Engineer: The site on this DUF4268 domain-containing protein from Chryseobacterium mixes aromatic and aliphatic side chains with acidic ones and exposed loop backbone. How does a helical minibinder cover the greasy parts while satisfying the polar ones?

The target is: MSYKFKKISYSAPNIEPLWQYGVEVSDKTISALEHIESWSWTSEEVQNMLDEINSITNKDFEYSVEVGHLLIVADKEETHLFNLLNREQKKADIIWSTEKFVQFLKDFKDFLQKNGR

The starting binder is: SNALVNLFRSVRKELSPAQAIFFLAVKAVKEIERKDDAKEELEEVAEEMAEYVKEHREEVKDVKEDALELGDELPEDKRELYEEFIDKVFDN

Backbone model:
Amino acid sequence: MSYKFKKISYSAPNIEPLWQYGVEVSDKTISALEHIESWSWTSEEVQNMLDEINSITNKDFEYSVEVGHLLIVADKEETHLFNLLNREQKKADIIWSTEKFVQFLKDFKDFLQKNGR
Amino acid sequence: SNALVNLFRSVRKELSPAQAIFFLAVKAVKEIERKDDAKEELEEVAEEMAEYVKEHREEVKDVKEDALELGDELPEDKRELYEEFIDKVFDN
Repeated sequence: MSYKFKKISYSAPNIEPLWQYGVEVSDKTISALEHIESWSWTSEEVQNMLDEINSITNKDFEYSVEVGHLLIVADKEETHLFNLLNREQKKADIIWSTEKFVQFLKDFKDFLQKNGR
Repeated sequence: SNALVNLFRSVRKELSPAQAIFFLAVKAVKEIERKDDAKEELEEVAEEMAEYVKEHREEVKDVKEDALELGDELPEDKRELYEEFIDKVFDN
């Protein structure tokens, strides 16, 4: 696999540690995945996304990852990920089959669950 | 919409006041590093954070020092923007 899930810790002398969960990539062509670091992502949120993608019939599924500036646009066959910080680029940064993206989400959900999220 | 404002409103439901303020400071540094035009976004979220700081003064009183250190590695112009943001959040 060209990516791994990672646990990111934030701590300082005057606050209790807190954690965020994200993606580390080794392949630059999929570096847009590193924008998946939203605090609000829980295994329940990922399951909701999986349910929405599974129910696609006539319209695209769209999801914006806040703060990470990632737009995910999926239909039944293809999923396009856009790095919105790349404002001059109109092409998707990542084009996966939707089956591959669904498997990515299932693996991320499992990772979140193993970490109590 | 302002992504930092939305994030702040979300995290303060689950995090302690100190954690919420610090976490938003971390994300503000990332926005400053990623964007050339973050100032308006920062000013909007700073207003909400400042009101929250007023409501939780004892819980967050020492967090300003921790937050300021997050900017230490920024280039000077970006560090000044970040320090202005932090001053607004804690300057009541």

Analyst: Every structure and binding outcome here is computed rather than measured. The binder's second helix lies along target Y10, I15, L18 and E37. Its first helix meets target W39 and V67, and its fourth reaches the loop around target N14.

Engineer: Take V26E/K27E. Binder V26 rests on target Y10, while K27 hydrogen-bonds to target Y10 and Q20 and pairs with E37.

Analyst: That is predicted to be damaging, and no reliable pose emerges. New acids beside target E37 probably replace attraction with repulsion.

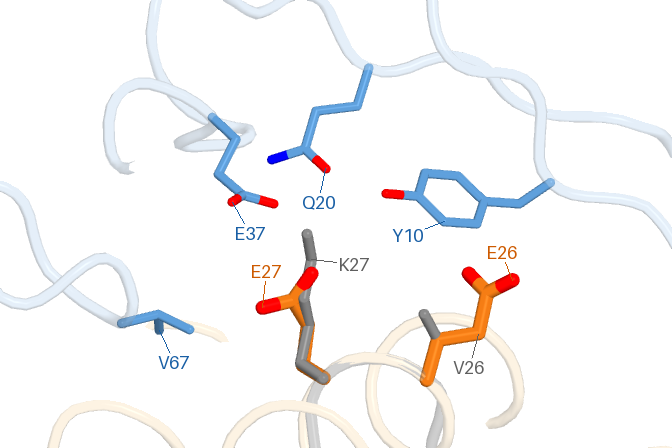
V26E/K27E laid onto the earlier pose near target Y10, Q20 and E37, with old side chains gray, new ones orange and target residues blue. Dashes in these pictures mark polar contacts in a single prediction; some don't hold up in repeat predictions, and the text doesn't count them.

Engineer: What about L15M/F22W? Binder L15 touches target W39, and F22 lies against target S11, A12 and I15.

Analyst: The prediction is again damaging, with no dependable placement. Tryptophan may be too broad for that loop, though methionine could contribute.

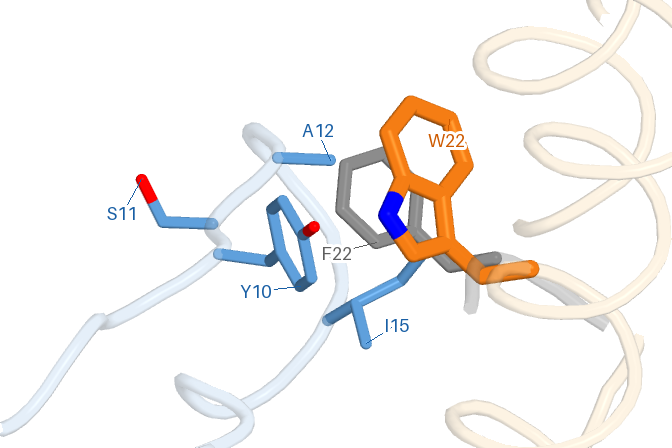
F22W beside target Y10, S11, A12 and I15.

Engineer: In E14D/K30Y, binder E14 starts with a hydrogen bond to target W39, and K30 with a salt bridge to target E37.

Analyst: This is predicted to be tolerated, without gain, so the start remains the running best. The pose shifts; aspartate only grazes target W39, and tyrosine brushes target E34 and H35. Neither original interaction seems essential.

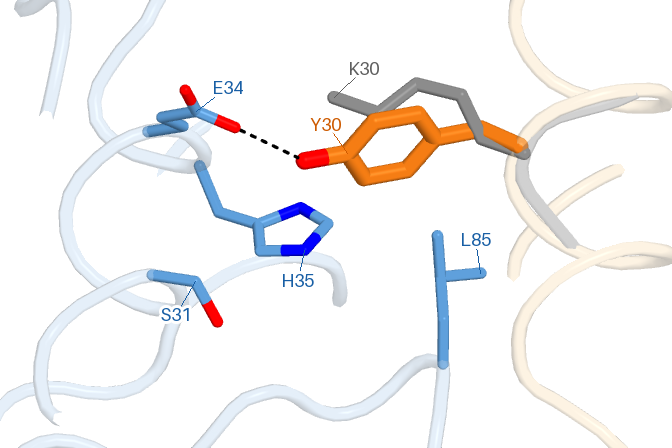
K30Y near target E34 and H35, with the old binder laid onto the new pose.

Engineer: And Q19I/D66M? Binder Q19 touches target L18 and hydrogen-bonds to the E16 and P17 backbone. Binder D66 contacts target A12 and hydrogen-bonds to N14.

Analyst: The pair is predicted to be severely damaging, leaving no credible pose. Neither new side chain can replace those hydrogen bonds, which may strand polar loop groups.

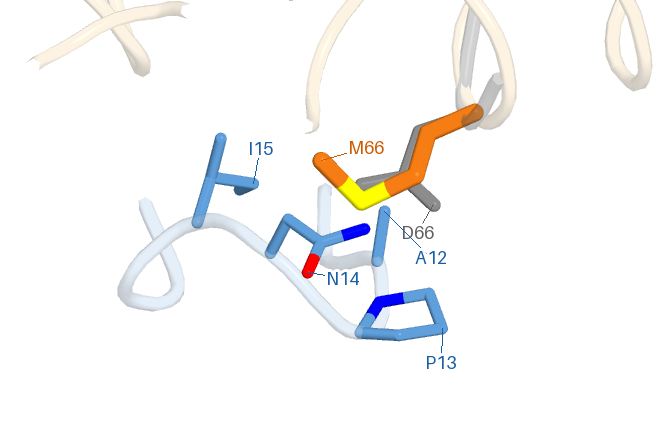
D66M laid onto the earlier pose beside target A12, P13, N14 and I15.

Engineer: Consider E31F/R34E. Binder E31 hydrogen-bonds to target H69; R34 touches target H35 and L85 and pairs with E37.

Analyst: The computed effect is neutral, and neither mutation is kept. Both new residues meet target L85, and the glutamate's backbone hydrogen-bonds to target N86. Those contacts may offset the lost polar ones.

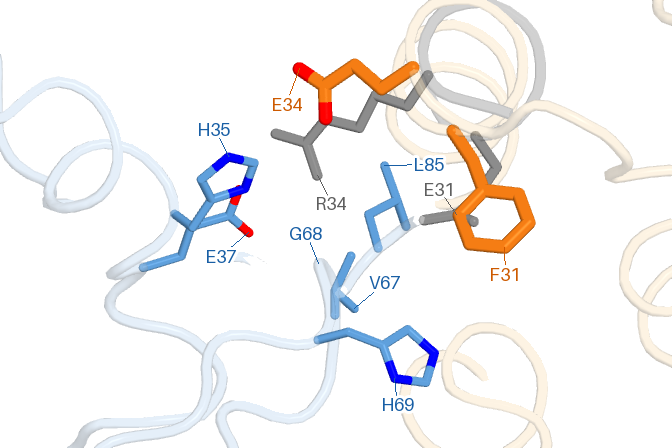
E31F/R34E among target H35, E37, H69 and L85.

Engineer: How about F23V/K27R/D66P? Binder F23 sits among target Y10, L18, Q20 and W39, K27 pairs with target E37, and D66 bonds to target N14.

Analyst: Together they are predicted to be damaging, with no convincing pose. Valine may leave a cavity and proline may disturb the fourth helix, but the effects cannot be separated.

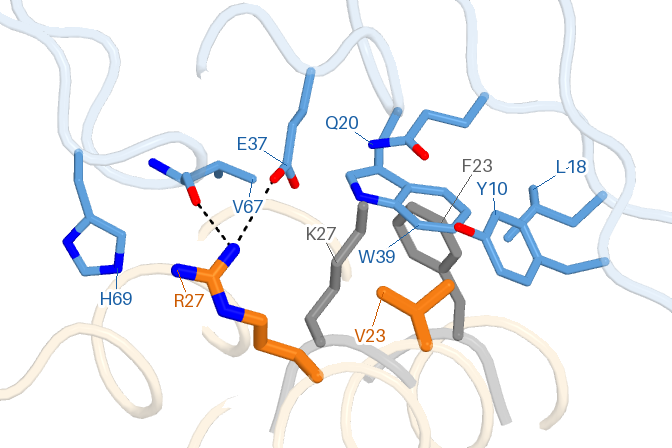
F23V/K27R near target Y10, L18, Q20, E37 and W39.

Engineer: R34L/D66N changes the binder arginine touching target H35, E37 and L85, and the aspartate at target A12 and N14.

Analyst: This variant is predicted to be advantageous and becomes the running best. Leucine keeps the target L85 contact. Asparagine still touches target A12 but now hydrogen-bonds to the P13 backbone, while binder V63 gains target I15. An amide can donate to a carbonyl where a carboxylate cannot, although leucine's hydrophobic match could equally explain the gain.

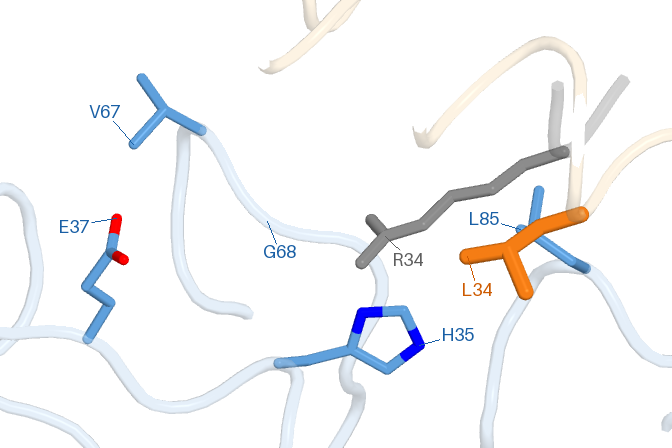
R34L near target H35, E37 and L85.

Engineer: From there, what does A3L/V26R/K27R do? Binder A3 grazes target V67 and H69, V26 touches target Y10, and K27 bonds to target Y10 and E37.

Analyst: It is predicted to be damaging. Leucine reaches target G68, and R26 stays against target Y10. R27 keeps the salt bridge but loses the hydrogen bond to that tyrosine. Binder S10 and A18 also release target W39 and I15, suggesting that the added bulk unsettles the fit.

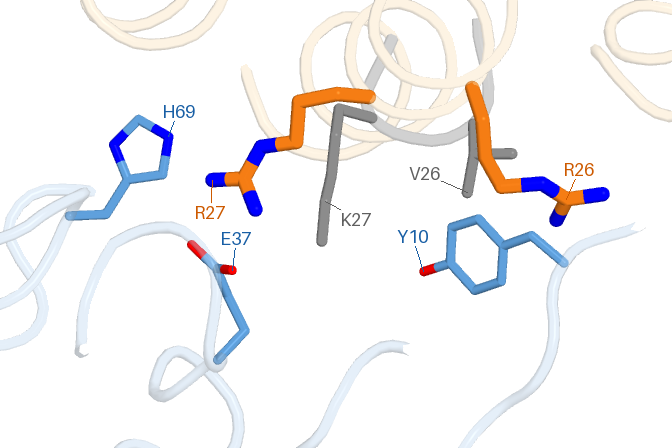
V26R/K27R near target Y10, E37 and H69.

Engineer: Then F22Y/V26A, where binder F22 covers target S11, A12 and I15, and V26 leans on target Y10?

Analyst: An advantageous result is predicted, giving a new running best. Tyrosine retains those contacts, adds target Y10 and hydrogen-bonds to the S11 backbone. Alanine still touches target Y10. The hydroxyl plausibly anchors the ring, and the smaller neighbor may give it room.

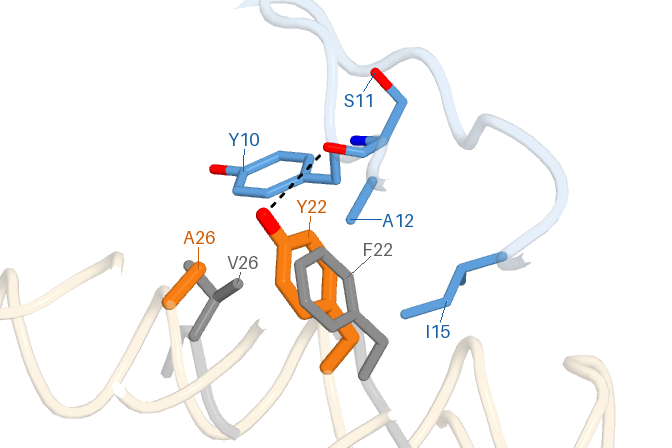
F22Y/V26A beside target Y10, S11, A12 and I15.

Engineer: With K35H/D62E, binder K35 begins against target L85, and D62 just brushes target N14.

Analyst: These are predicted to be tolerated, leaving the running best unchanged. Histidine skims target N83, glutamate hydrogen-bonds to target N14, and binder E41 picks up target L85. Such exchanges may simply cancel.

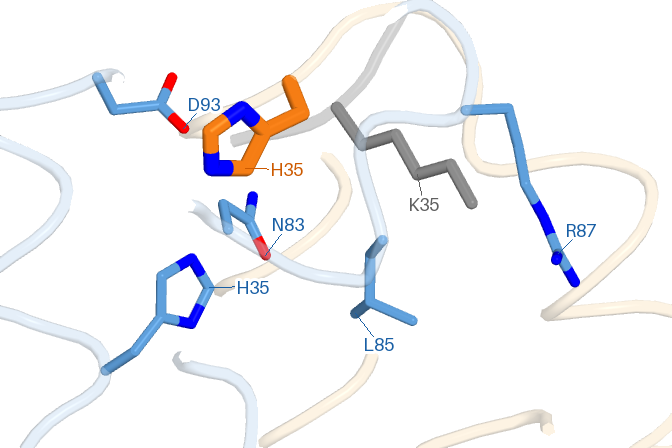
K35H near target N83, L85 and R87.

Engineer: What of L7Q/E14Q? Both binder residues currently rest against target W39.

Analyst: The modelled effect is strongly damaging. Q14 holds its contact, but Q7 leaves the tryptophan and merely grazes target S40. Lost hydrophobic cover is a likely cause, though the removed charge could also matter.

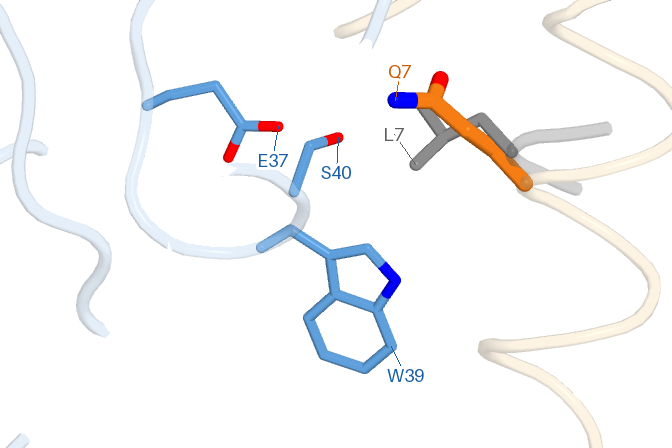
L7Q near target E37, W39 and S40.

Engineer: Now L15V/E41M/E84K. Binder L15 touches target L18 and W39, E41 skims target L85, and E84 has no persistent target contact.

Analyst: The combination is predicted to be advantageous, and all of it enters the running best. Valine touches only target L18, and neither M41 nor K84 steadily engages the target. Binder L4 gains target V67, and Q19 bonds to the target P17 backbone. The binder may settle better, but the mutated residues' own contacts don't explain the gain.

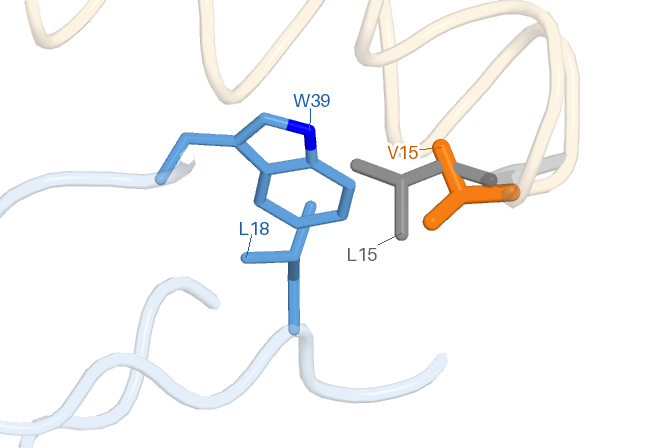
L15V near target L18 and W39, with the old binder laid onto the new pose.

Engineer: And Y22D/F23L/E31D? Binder Y22 spans target Y10, S11, A12 and I15, F23 meets target Y10, L18, Q20 and W39, and E31 contacts target V67 and H69.

Analyst: Severely damaging, by prediction, and the binder finds no trustworthy pose. Removing both rings probably strips away central packing, while aspartate may fall short of target H69.

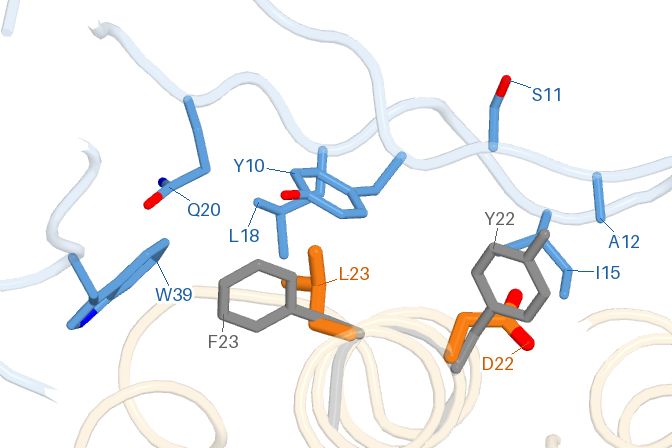
Y22D/F23L laid onto the earlier pose near target Y10, I15, L18 and W39.

Engineer: L7F/Y22R replaces the binder leucine on target W39 and the tyrosine bonded to the target S11 backbone.

Analyst: This too is predicted to be very damaging, without a reliable pose. Flexible, charged arginine is presumably a poor substitute for the ring, and phenylalanine may crowd the tryptophan.

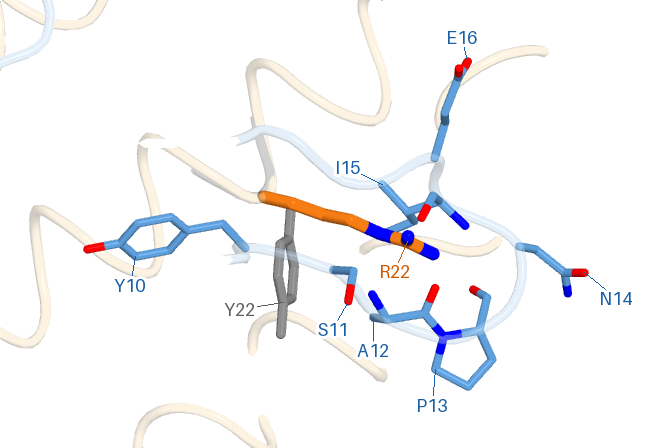
Y22R laid onto the earlier pose beside target Y10, S11, A12 and I15.

Engineer: How does L34G/N66R fare? Binder L34 touches target L85; N66 touches target A12 and bonds to the P13 backbone.

Analyst: It comes out as damaging in the predictions. Glycine hardly reaches target L85. Arginine lies along target A12, P13 and I15 without the hydrogen bond, whose loss may outweigh the added contact. Glycine could also loosen the helix.

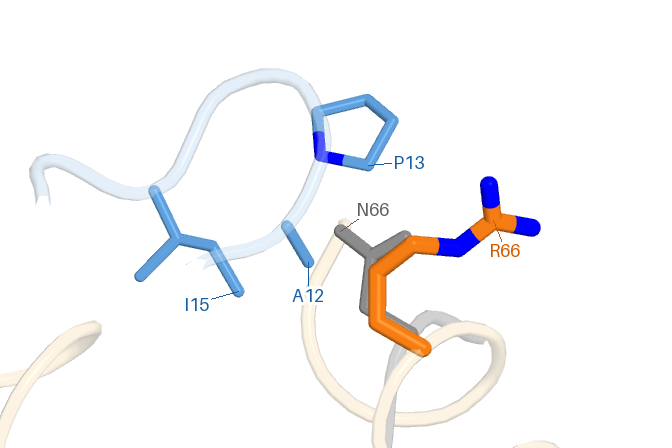
N66R beside target A12, P13 and I15.

Engineer: Take F23L/N66I, with binder F23 among target Y10, L18, Q20 and W39, and N66 bonded to target P13.

Analyst: A heavily damaging effect is predicted. Leucine keeps target Y10 and L18 but loses Q20 and W39. Isoleucine only skims the loop, and binder Y22 loses target Y10. Underfilled space and a missing hydrogen bond may both contribute.

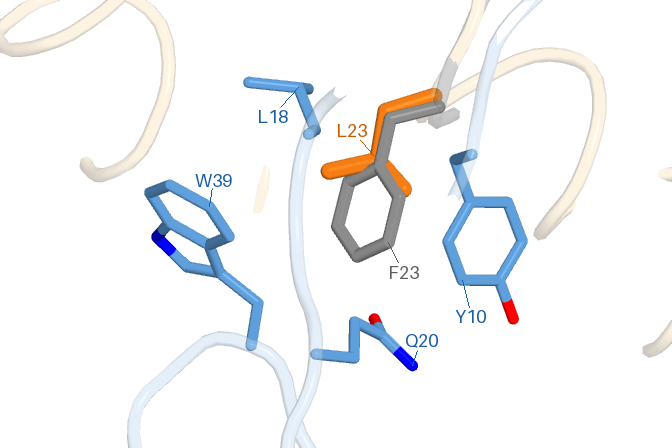
F23L among target Y10, L18, Q20 and W39.

Engineer: What about V15I/V63W? Binder V15 touches target L18, and V63 touches target I15.

Analyst: These are predicted to be markedly damaging. Both contacts survive, and isoleucine adds target W39. However, binder Q19 and N66 lose their hydrogen bonds to the backbone of target P17 and P13, respectively. The extra bulk may push that loop away.

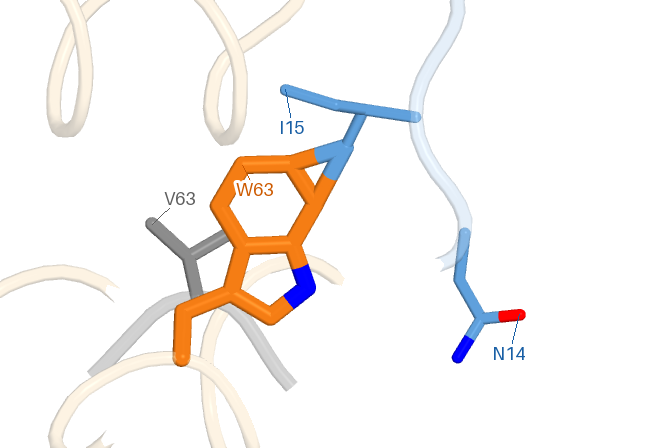
V63W beside target N14 and I15.

Engineer: And L34K/K35D, where binder L34 rests on target L85 and K35 on target H69?

Analyst: The pair is predicted to be damaging. Lysine touches target H35 and L85, while aspartate meets target L85 and forms a salt bridge with R87. The contacts offer no clear explanation.

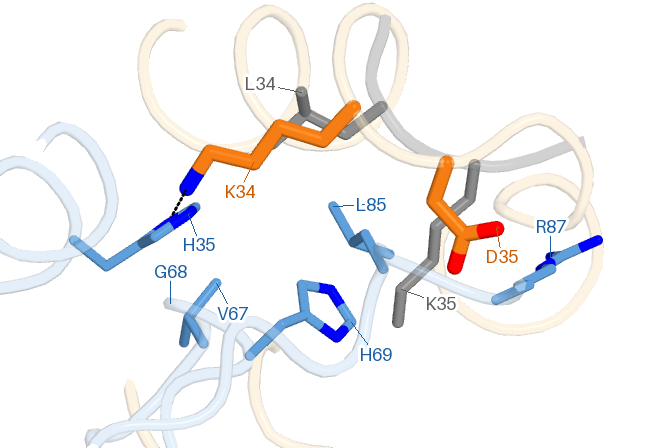
L34K/K35D near target H35, H69, L85 and R87.

Engineer: Which design is best overall?

Analyst: The one carrying L15V/F22Y/V26A/R34L/E41M/D66N/E84K, predicted to be far better than the start, with a confidently modelled interface.

Its sequence is: SNALVNLFRSVRKEVSPAQAIYFLAAKAVKEIELKDDAKEMLEEVAEEMAEYVKEHREEVKDVKENALELGDELPEDKRELYEKFIDKVFDN

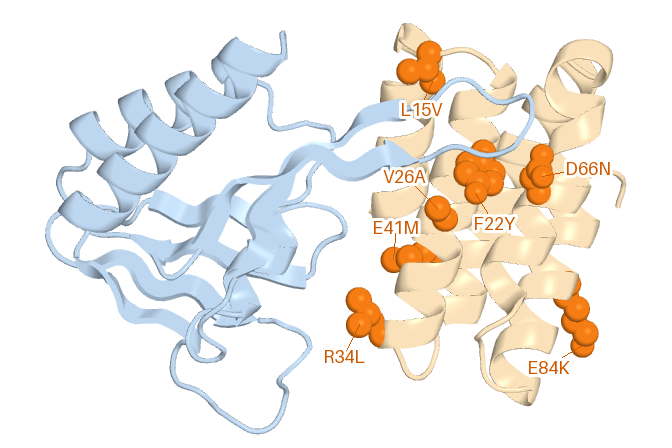
The final complex, target pale blue and binder pale orange, with side chains that differ from the start as orange spheres.

Engineer: So what does this target want from a binder?

Analyst: Mutations always came in groups, so individual roles are inferred. The predictions favor an aromatic center: binder Y22 along the target S11 loop, and F23 among target Y10, L18, Q20 and W39. Around it they favor modest hydrophobic side chains, with binder L7 on target W39, V15 on L18, A26 on Y10, L34 on L85 and V63 on I15.

They also favor amides at binder positions 19 and 66 for hydrogen bonding to the target's loop backbone, and lysine at 27 for target Y10 and E37. Binder positions 30 and 62 appear more permissive. The predictions argue against shrinking the central rings, adding bulk at 26 or 63, making 7 polar, placing acids at 26 and 27, or trading the backbone-binding amides for hydrophobic side chains.